# Editing a minibinder against a peptidase C39-like protein

The surface this binder covers is a patchwork of short strands, loops and bits of helix, where hydrophobic side chains and exposed backbone lie beside acidic residues. It belongs to a peptidase C39-like domain-containing protein from Candidatus Methanoperedens nitroreducens.

The target: MRRKILDPLNNQIEVLKVPWYPQQDTEWMCMVNSIKMCLEYMKNTYNNRIIRDTVPNMSIDEIMKITNTRRFTGTVVDSHFIKNLNSNIEGIIFSLEEEVDMNKLSEKIEMGIPSIVLYNCQFLTYGIRGAGHAGVIIGITEDDIIINNPWLGSEYFVSHEVFAPAWELEYNQAILLDPNPQSKLGKEGN

The starting binder, 65 residues in three helices: MEDRYKRQFEEIFKELREFAKKEGMSEEEFEEAYKEFLEIQKRYNLSFVNFLVYFKRYIKKRAKK

The predicted pose of the binder on its target:
Amino acid sequence: MRRKILDPLNNQIEVLKVPWYPQQDTEWMCMVNSIKMCLEYMKNTYNNRIIRDTVPNMSIDEIMKITNTRRFTGTVVDSHFIKNLNSNIEGIIFSLEEEVDMNKLSEKIEMGIPSIVLYNCQFLTYGIRGAGHAGVIIGITEDDIIINNPWLGSEYFVSHEVFAPAWELEYNQAILLDPNPQSKLGKEGN
Amino acid sequence: MEDRYKRQFEEIFKELREFAKKEGMSEEEFEEAYKEFLEIQKRYNLSFVNFLVYFKRYIKKRAKK
């Protein structure tokens, strides 16, 4: 479920074994790829057999359909987006929250659950406000957060000081995952 | 075409040298630390803003803090 890696100062830390997929040339796909990475982790690696058996294996095309993701315009992340995720993906309850704090994300990491954050990628890299972007939080330490993102790379280290303002520009938004073997089973699997 | 980034970088680098002096690092140790850290910056693909934060941490570590 976890692997050990070295931070830029050569300290050993742990991260969740979330798969990473390069999203070259397609920045409108960041949310779809973030969901894909989370789903594969929850299905193949999460430490609960019932959840692994329940979570679907979904293609990029299937995720694009349920998120209504379009070329060049990307994904609209709102209440309809979340309802569509929850209606089409068993075993996980997705929640879109604003003003999330880092302690909440740390709690998810401790439970072995990744989170998707919305942040301003150009601000994080250059200090210039750009468009919102999605990435998967795979680890959090006292000093850093670690992100899987197609633009920044796999296991990308960002200090809390750098991440915080980029996240605040996107209202400290996150998509939180809650494993629930009973999700969408109200008709069948009570 | 313009040197504005070069001047901004030089001002930041001057501040980093002064920071390193306050941490007890000699000029020779600073130059060695900078060369070492450039390899870390490449390995981790640190952005410009991230570079400043992590290099200050590296200076502190190298100065035995």

All structures here, and all verdicts on whether binding rises, falls or holds, come from computation rather than measurement. Each trial edits the best design so far, called the baseline. Residues are the binder's unless marked as the target's.

## Trial 1: S47N/V53Y/Y54R/R57Q

Loop residue S47 hydrogen-bonds to target Y156, and V53 grazes the surface. Y54 packs on target P8 and hydrogen-bonds to target D144, while R57 forms salt bridges with target D144 and E161. What happens when all four change?

Computed binding drops sharply, and the variant has no reliable placement on the target. Losing both the ring at 54 and the charge at 57 may be responsible, though neither edit is tested alone.

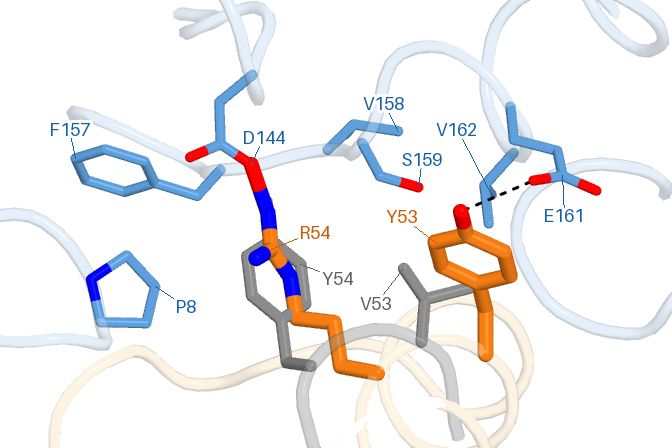
Y54R and V53Y near target P8, D144 and S159, with old side chains gray, new ones orange and target residues blue. In every panel, a dashed line is a polar contact in that particular model; a bond that most other predictions lack is treated as absent in the text.

## Trial 2: Y5E/Y44F/V49P/Y54F

Y5 makes no lasting contact, and V49 rests on target V162. The rings of Y44 and Y54 both pack on target P8, with hydrogen bonds to the target's L6/D7 backbone and D144/S159 respectively. How does this set fare?

Predicted affinity increases, and this becomes the baseline. Both phenylalanines stay on target P8 without the hydrogen bonds, P49 adds target T125, and N50 picks up target V158. The rings seem to matter more than their hydroxyls, and proline may suit the start of helix 3.

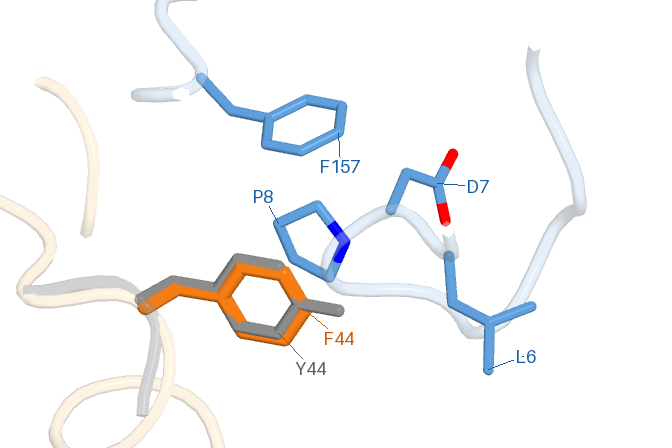
Y44F beside target L6, D7, P8 and F157.

## Trial 3: I40V/Q41K

In helix 2, I40 packs on target P8, while Q41 has no regular partner. What do a smaller side chain and a new charge do?

Computed binding goes up, so both edits are kept. V40 still meets target P8, and K41 stays clear. Elsewhere, F37 gains target L9 and N50 bonds to the side chain of target S159, while P49 leaves target T125. A subtle reseating may explain the gain.

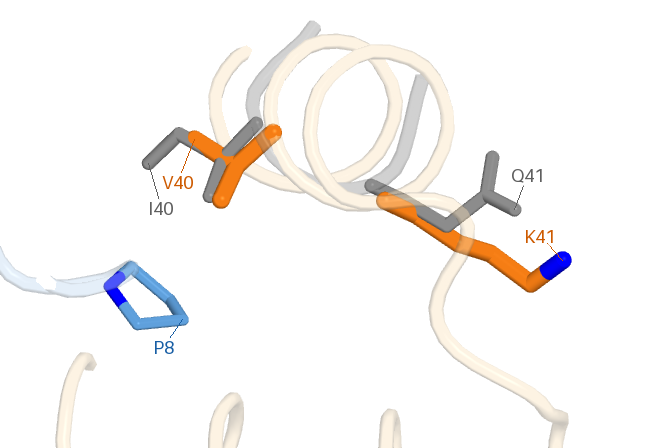
I40V and Q41K with target P8.

## Trial 4: F37R/L46V/N50R/R57Y

F37 packs on target L9, and L46 skims target P8. N50 hydrogen-bonds to the backbone of target F157 and S159, and R57 pairs with the acidic patch. What comes of rearranging these?

Predicted affinity decreases steeply, leaving no trustworthy model of the complex. Arginine is probably too long to take over N50's backbone bonds, and tyrosine cannot form R57's salt bridges.

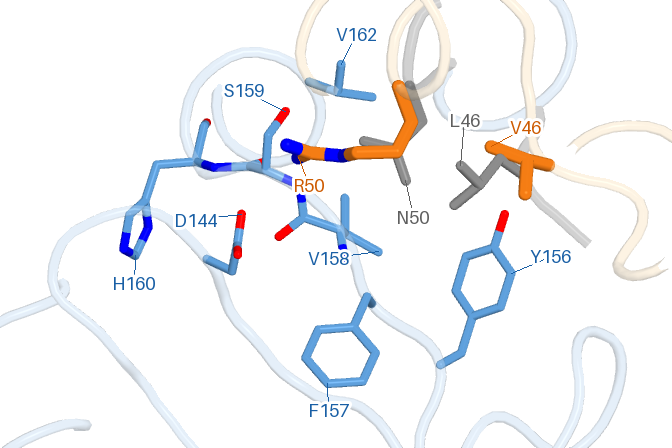
N50R and L46V, overlaid on the baseline pose, near target Y156, F157 and S159.

## Trial 5: V40R/N45M/F48H/F54Y

V40 and F54 both lie against target P8, N45 bonds through its backbone to target Y156, and F48 brushes target T125. How does the interface respond?

The result is a large fall in computed binding. Y54 regains its hydrogen bonds, and M45 and H48 behave like their predecessors. R40 bonds to the backbone of target P8 instead of packing on it. That lost hydrophobic contact is a plausible cost, but the contacts hardly explain so large a drop.

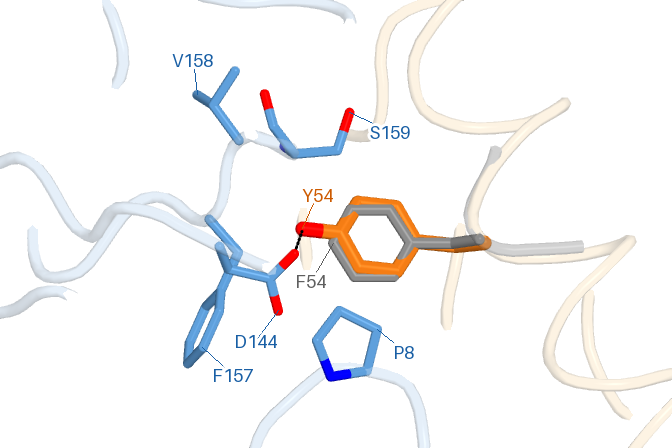
F54Y near target P8, D144 and S159.

## Trial 6: E36A/V53F

E36 has no stable contact, and V53 sits on target S159. What does an aromatic ring at 53 bring, alongside an alanine at 36?

Predicted affinity decreases. F53 reaches target E161 and V162, and P49 returns to target T125, but N50 loses its bond to the side chain of target S159. The ring may shift the local fit without improving it.

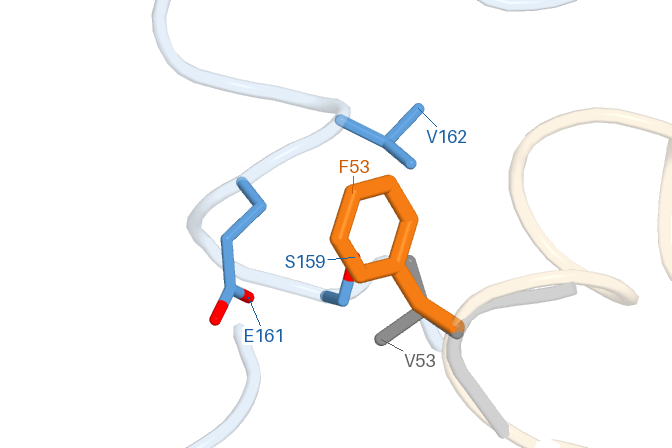
V53F beside target S159, E161 and V162.

## Trial 7: Q8M/V53F

Q8, in helix 1, has no steady hold on the target, and V53 still rests on target S159. How does F53 do with this partner?

Computed binding goes down. M8 finds nothing to hold, while F53 covers target S159, E161 and V162. R57 adds a salt bridge to target D143, but N50 again loses its side-chain bond to target S159. As the shared edit, V53F is the likelier cause on this baseline.

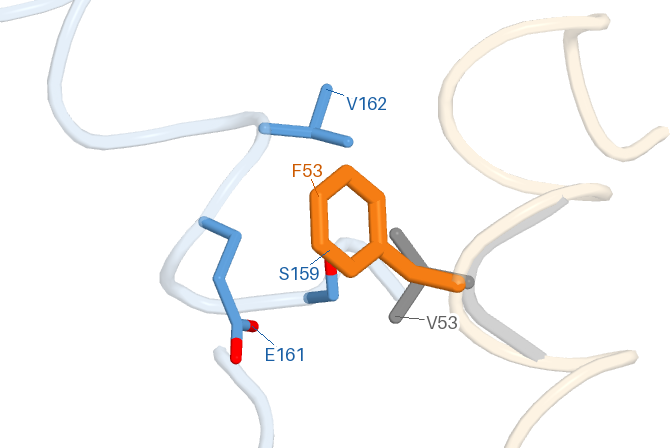
V53F against target S159, E161 and V162.

## Trial 8: S47G/N50F/V53L/R57K

S47 touches target L124, T125 and Y156. Along helix 3, N50 and V53 meet target S159, and R57 engages the acids. What follows from replacing them together?

Predicted affinity plunges, and no convincing pose emerges. Phenylalanine cannot make N50's hydrogen bonds, lysine offers fewer bonding directions than arginine, and glycine may loosen the loop. Any of these could contribute.

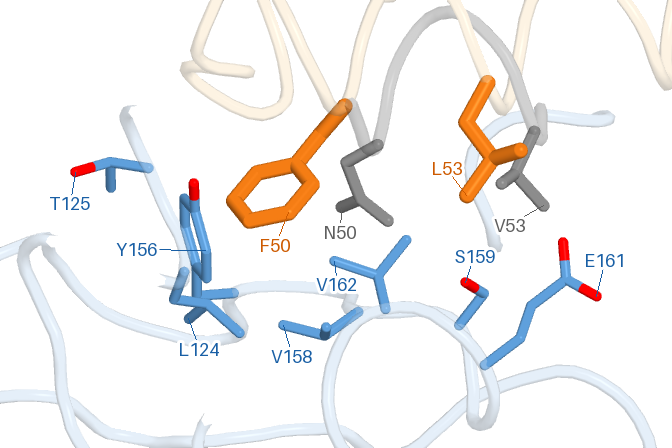
N50F and V53L near target V158, S159, E161 and V162.

## Trial 9: V40T/F44W/F54A/R57Y

V40, F44 and F54 surround target P8, with R57 next door on target L9 and the acids. What is the effect of reshaping this cluster?

Computed binding goes far down, with no dependable docking position. Alanine probably leaves a gap, tryptophan may crowd the proline, and threonine brings polarity to a greasy spot. The charge at 57 is gone too.

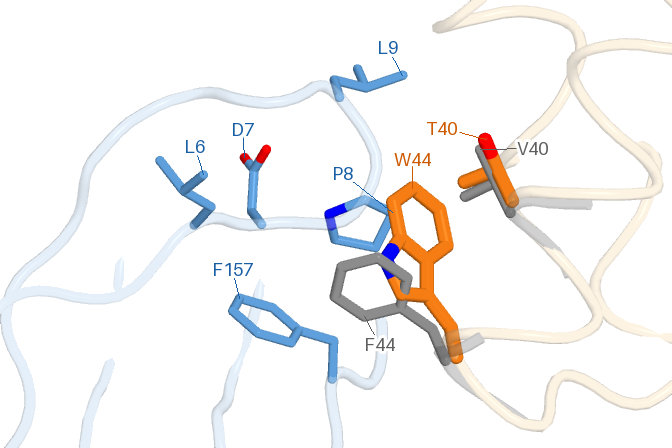
F44W and V40T, overlaid on the baseline pose, around target D7, P8 and F157.

## Trial 10: N45F/F48H/N50W/K61I

N45 and N50 hydrogen-bond to the target strand containing Y156 and F157. K61 bonds to the backbone of target L9, and F48 only grazes target T125. Where do these four edits lead?

They lead to a large decrease in predicted affinity and an uncertain pose. Tryptophan is a poor substitute for a small amide, and isoleucine has no side-chain donor, so backbone bonds are probably lost at both 50 and 61.

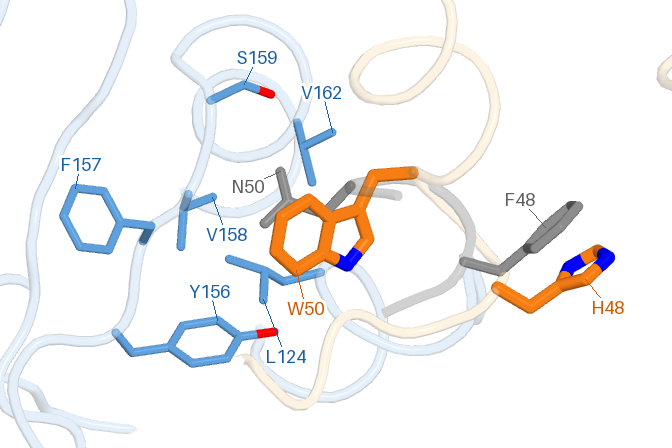
N50W and F48H, overlaid on the baseline pose, near target L124, F157 and S159.

## Trial 11: Q8M/F9M/F48P/A63M

Q8, F9 and A63 make no lasting target contacts, and F48 merely brushes target T125. What does changing these outlying positions do?

Predicted affinity increases, making this the new baseline. Helix 1 now joins the interface: M8 packs on target Y126, R4 bonds to that residue's backbone, and M1 lies on target Y126 and I128. M9 and M63 stay clear, P48 still grazes target T125, and N50 gives up its side-chain bond to target S159.

M8 made no such contact in trial 7. Removing the bulky rings at 9 and 48 may be what lets helix 1 approach.

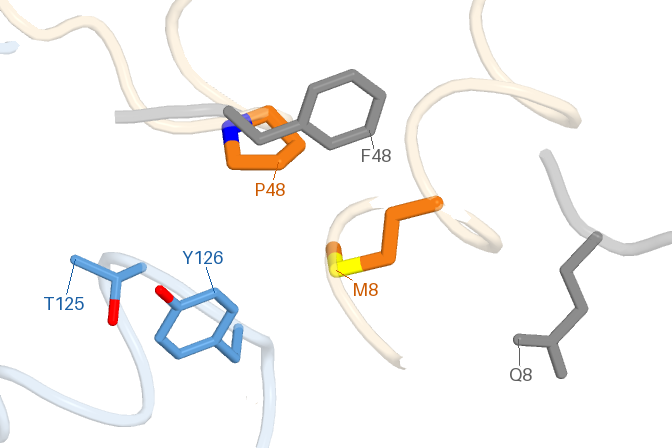
Q8M and F48P by target T125 and Y126, with the old binder overlaid on the new pose.

## Trial 12: E5D/F37L/S47Q/F54I

E5 now packs on target Y126, F37 on target L9, S47 on target T125, and F54 on target P8 and D144. How do three smaller side chains and a larger one fare?

Computed binding goes down. D5 hardly reaches target Y126, L37 loses contact, and I54 trades target D144 for L9. Q47 keeps the serine's contacts. Despite new bonds from N45 and N50, those from R4 and K61 disappear, suggesting a looser hold at the edges.

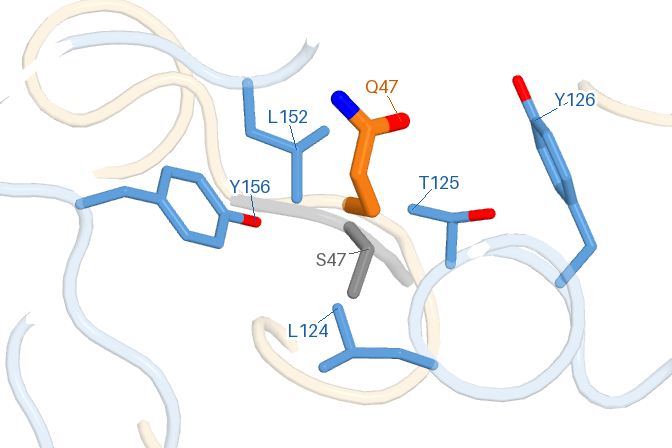
S47Q near target T125, L152 and Y156.

## Trial 13: E5L/F37I/R57K/K61E

E5 rests on target Y126. F37, R57 and K61 all meet target L9, and R57 also forms a salt bridge with target D144. What do these swaps yield?

Predicted affinity decreases sharply. L5 keeps its packing, but I37 loses target L9, E61 loses the backbone bond, and K57 pairs with target D143 instead. The grip around target L9 appears weakened, and the nearby acids may repel E61.

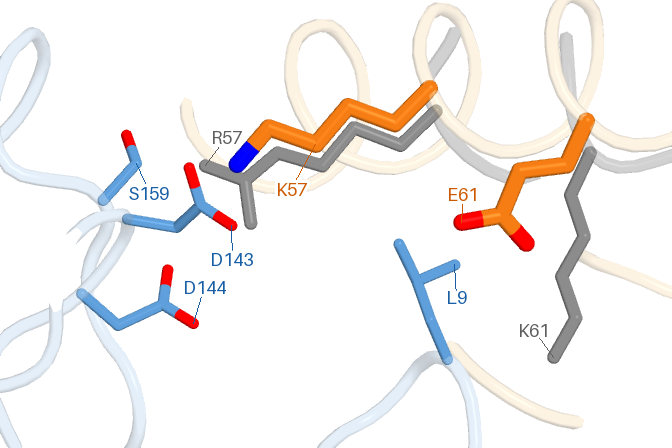
R57K and K61E near target L9, D143 and D144.

## Trial 14: R4F/L46F/N50D/F55A

R4 packs on target Y126 and I128 and bonds to the former's backbone. N50 bonds to the backbone of target F157 and S159, L46 skims target P8, and F55 has no regular partner. How does this combination do?

Computed binding falls. F4 keeps the packing but not the bond, and F46 settles on target P8 while F37 leaves target L9. D50 holds target S159 but not F157, probably because aspartate cannot donate a hydrogen bond as asparagine does.

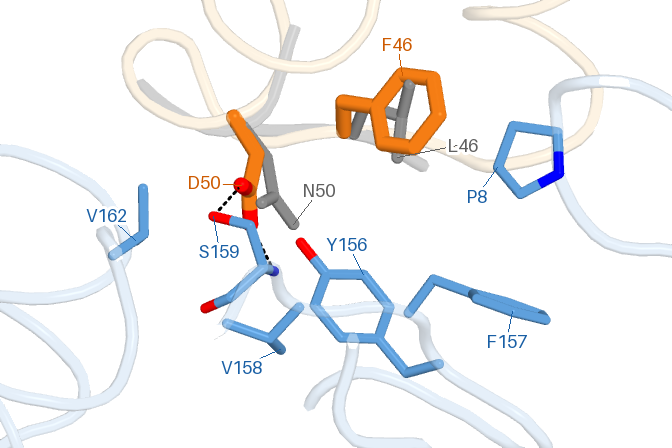
N50D and L46F near target P8, F157 and S159.

## Trial 15: N45K/V53F

N45 bonds to target Y156 through its backbone, and V53 now packs on target S159 and E161. What does this pair do on the current baseline?

Predicted affinity is essentially unchanged, so the baseline stays. K45 preserves the backbone bond, and F53 covers target E161 and V162. F54 gains target F157 and R57 gains target D143, while E5 leaves target Y126. The cost of F53 may depend on its surroundings, or K45 may offset it.

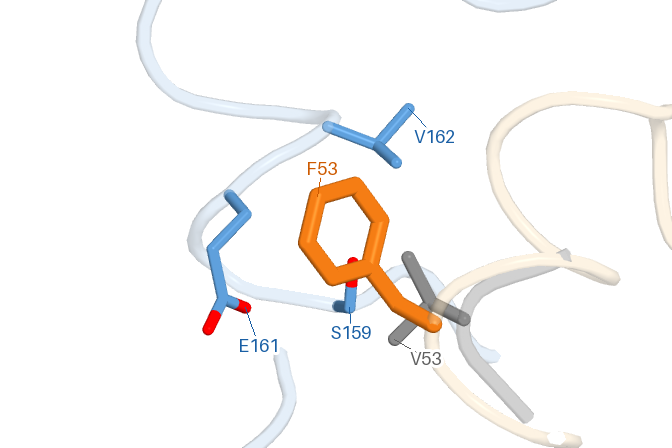
V53F next to target S159, E161 and V162.

## What this target wants from a binder

The best design comes from trial 11 and carries Y5E/Q8M/F9M/I40V/Q41K/Y44F/F48P/V49P/Y54F/A63M. Its computed binding is far above the start's, and its interface is predicted with confidence.

Its sequence: MEDREKRMMEEIFKELREFAKKEGMSEEEFEEAYKEFLEVKKRFNLSPPNFLVFFKRYIKKRMKK

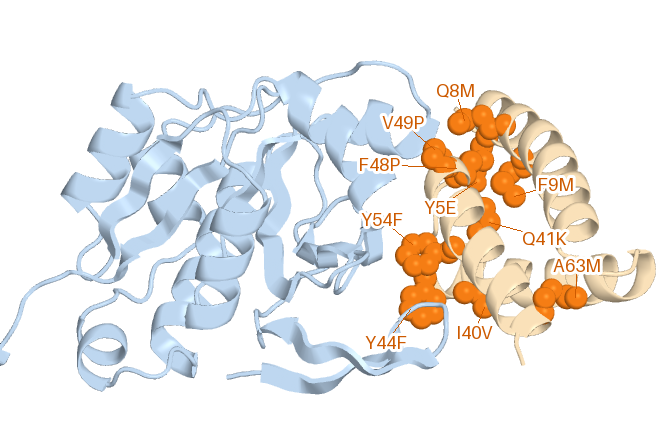
The final complex, with the target pale blue, the binder pale orange and side chains that differ from the start as orange spheres.

Edits always came in groups, so single-position preferences are inferences. The predictions favor hydrophobic packing around target P8 and L9, from a compact V40 and the rings of F37, F44, F54 and Y58. They also favor the patch at target Y126 and I128 being covered by M1, R4, E5 and M8, with prolines at 48 and 49 opening helix 3.

Along the target strand from Y156 to S159, the models prefer backbone bonds from positions 45 and 47, plus a small amide at 50. Arginine suits position 57 beside target D144, and every variant replacing it does far worse in predicted binding. K61 supplies a donor for the backbone of target L9.

The predictions argue against bulk at 50, charge at 40, an acid at 61 and removal of the rings at 37 and 54. Enlarging V53 never brings a computed gain, even when it covers more of the target.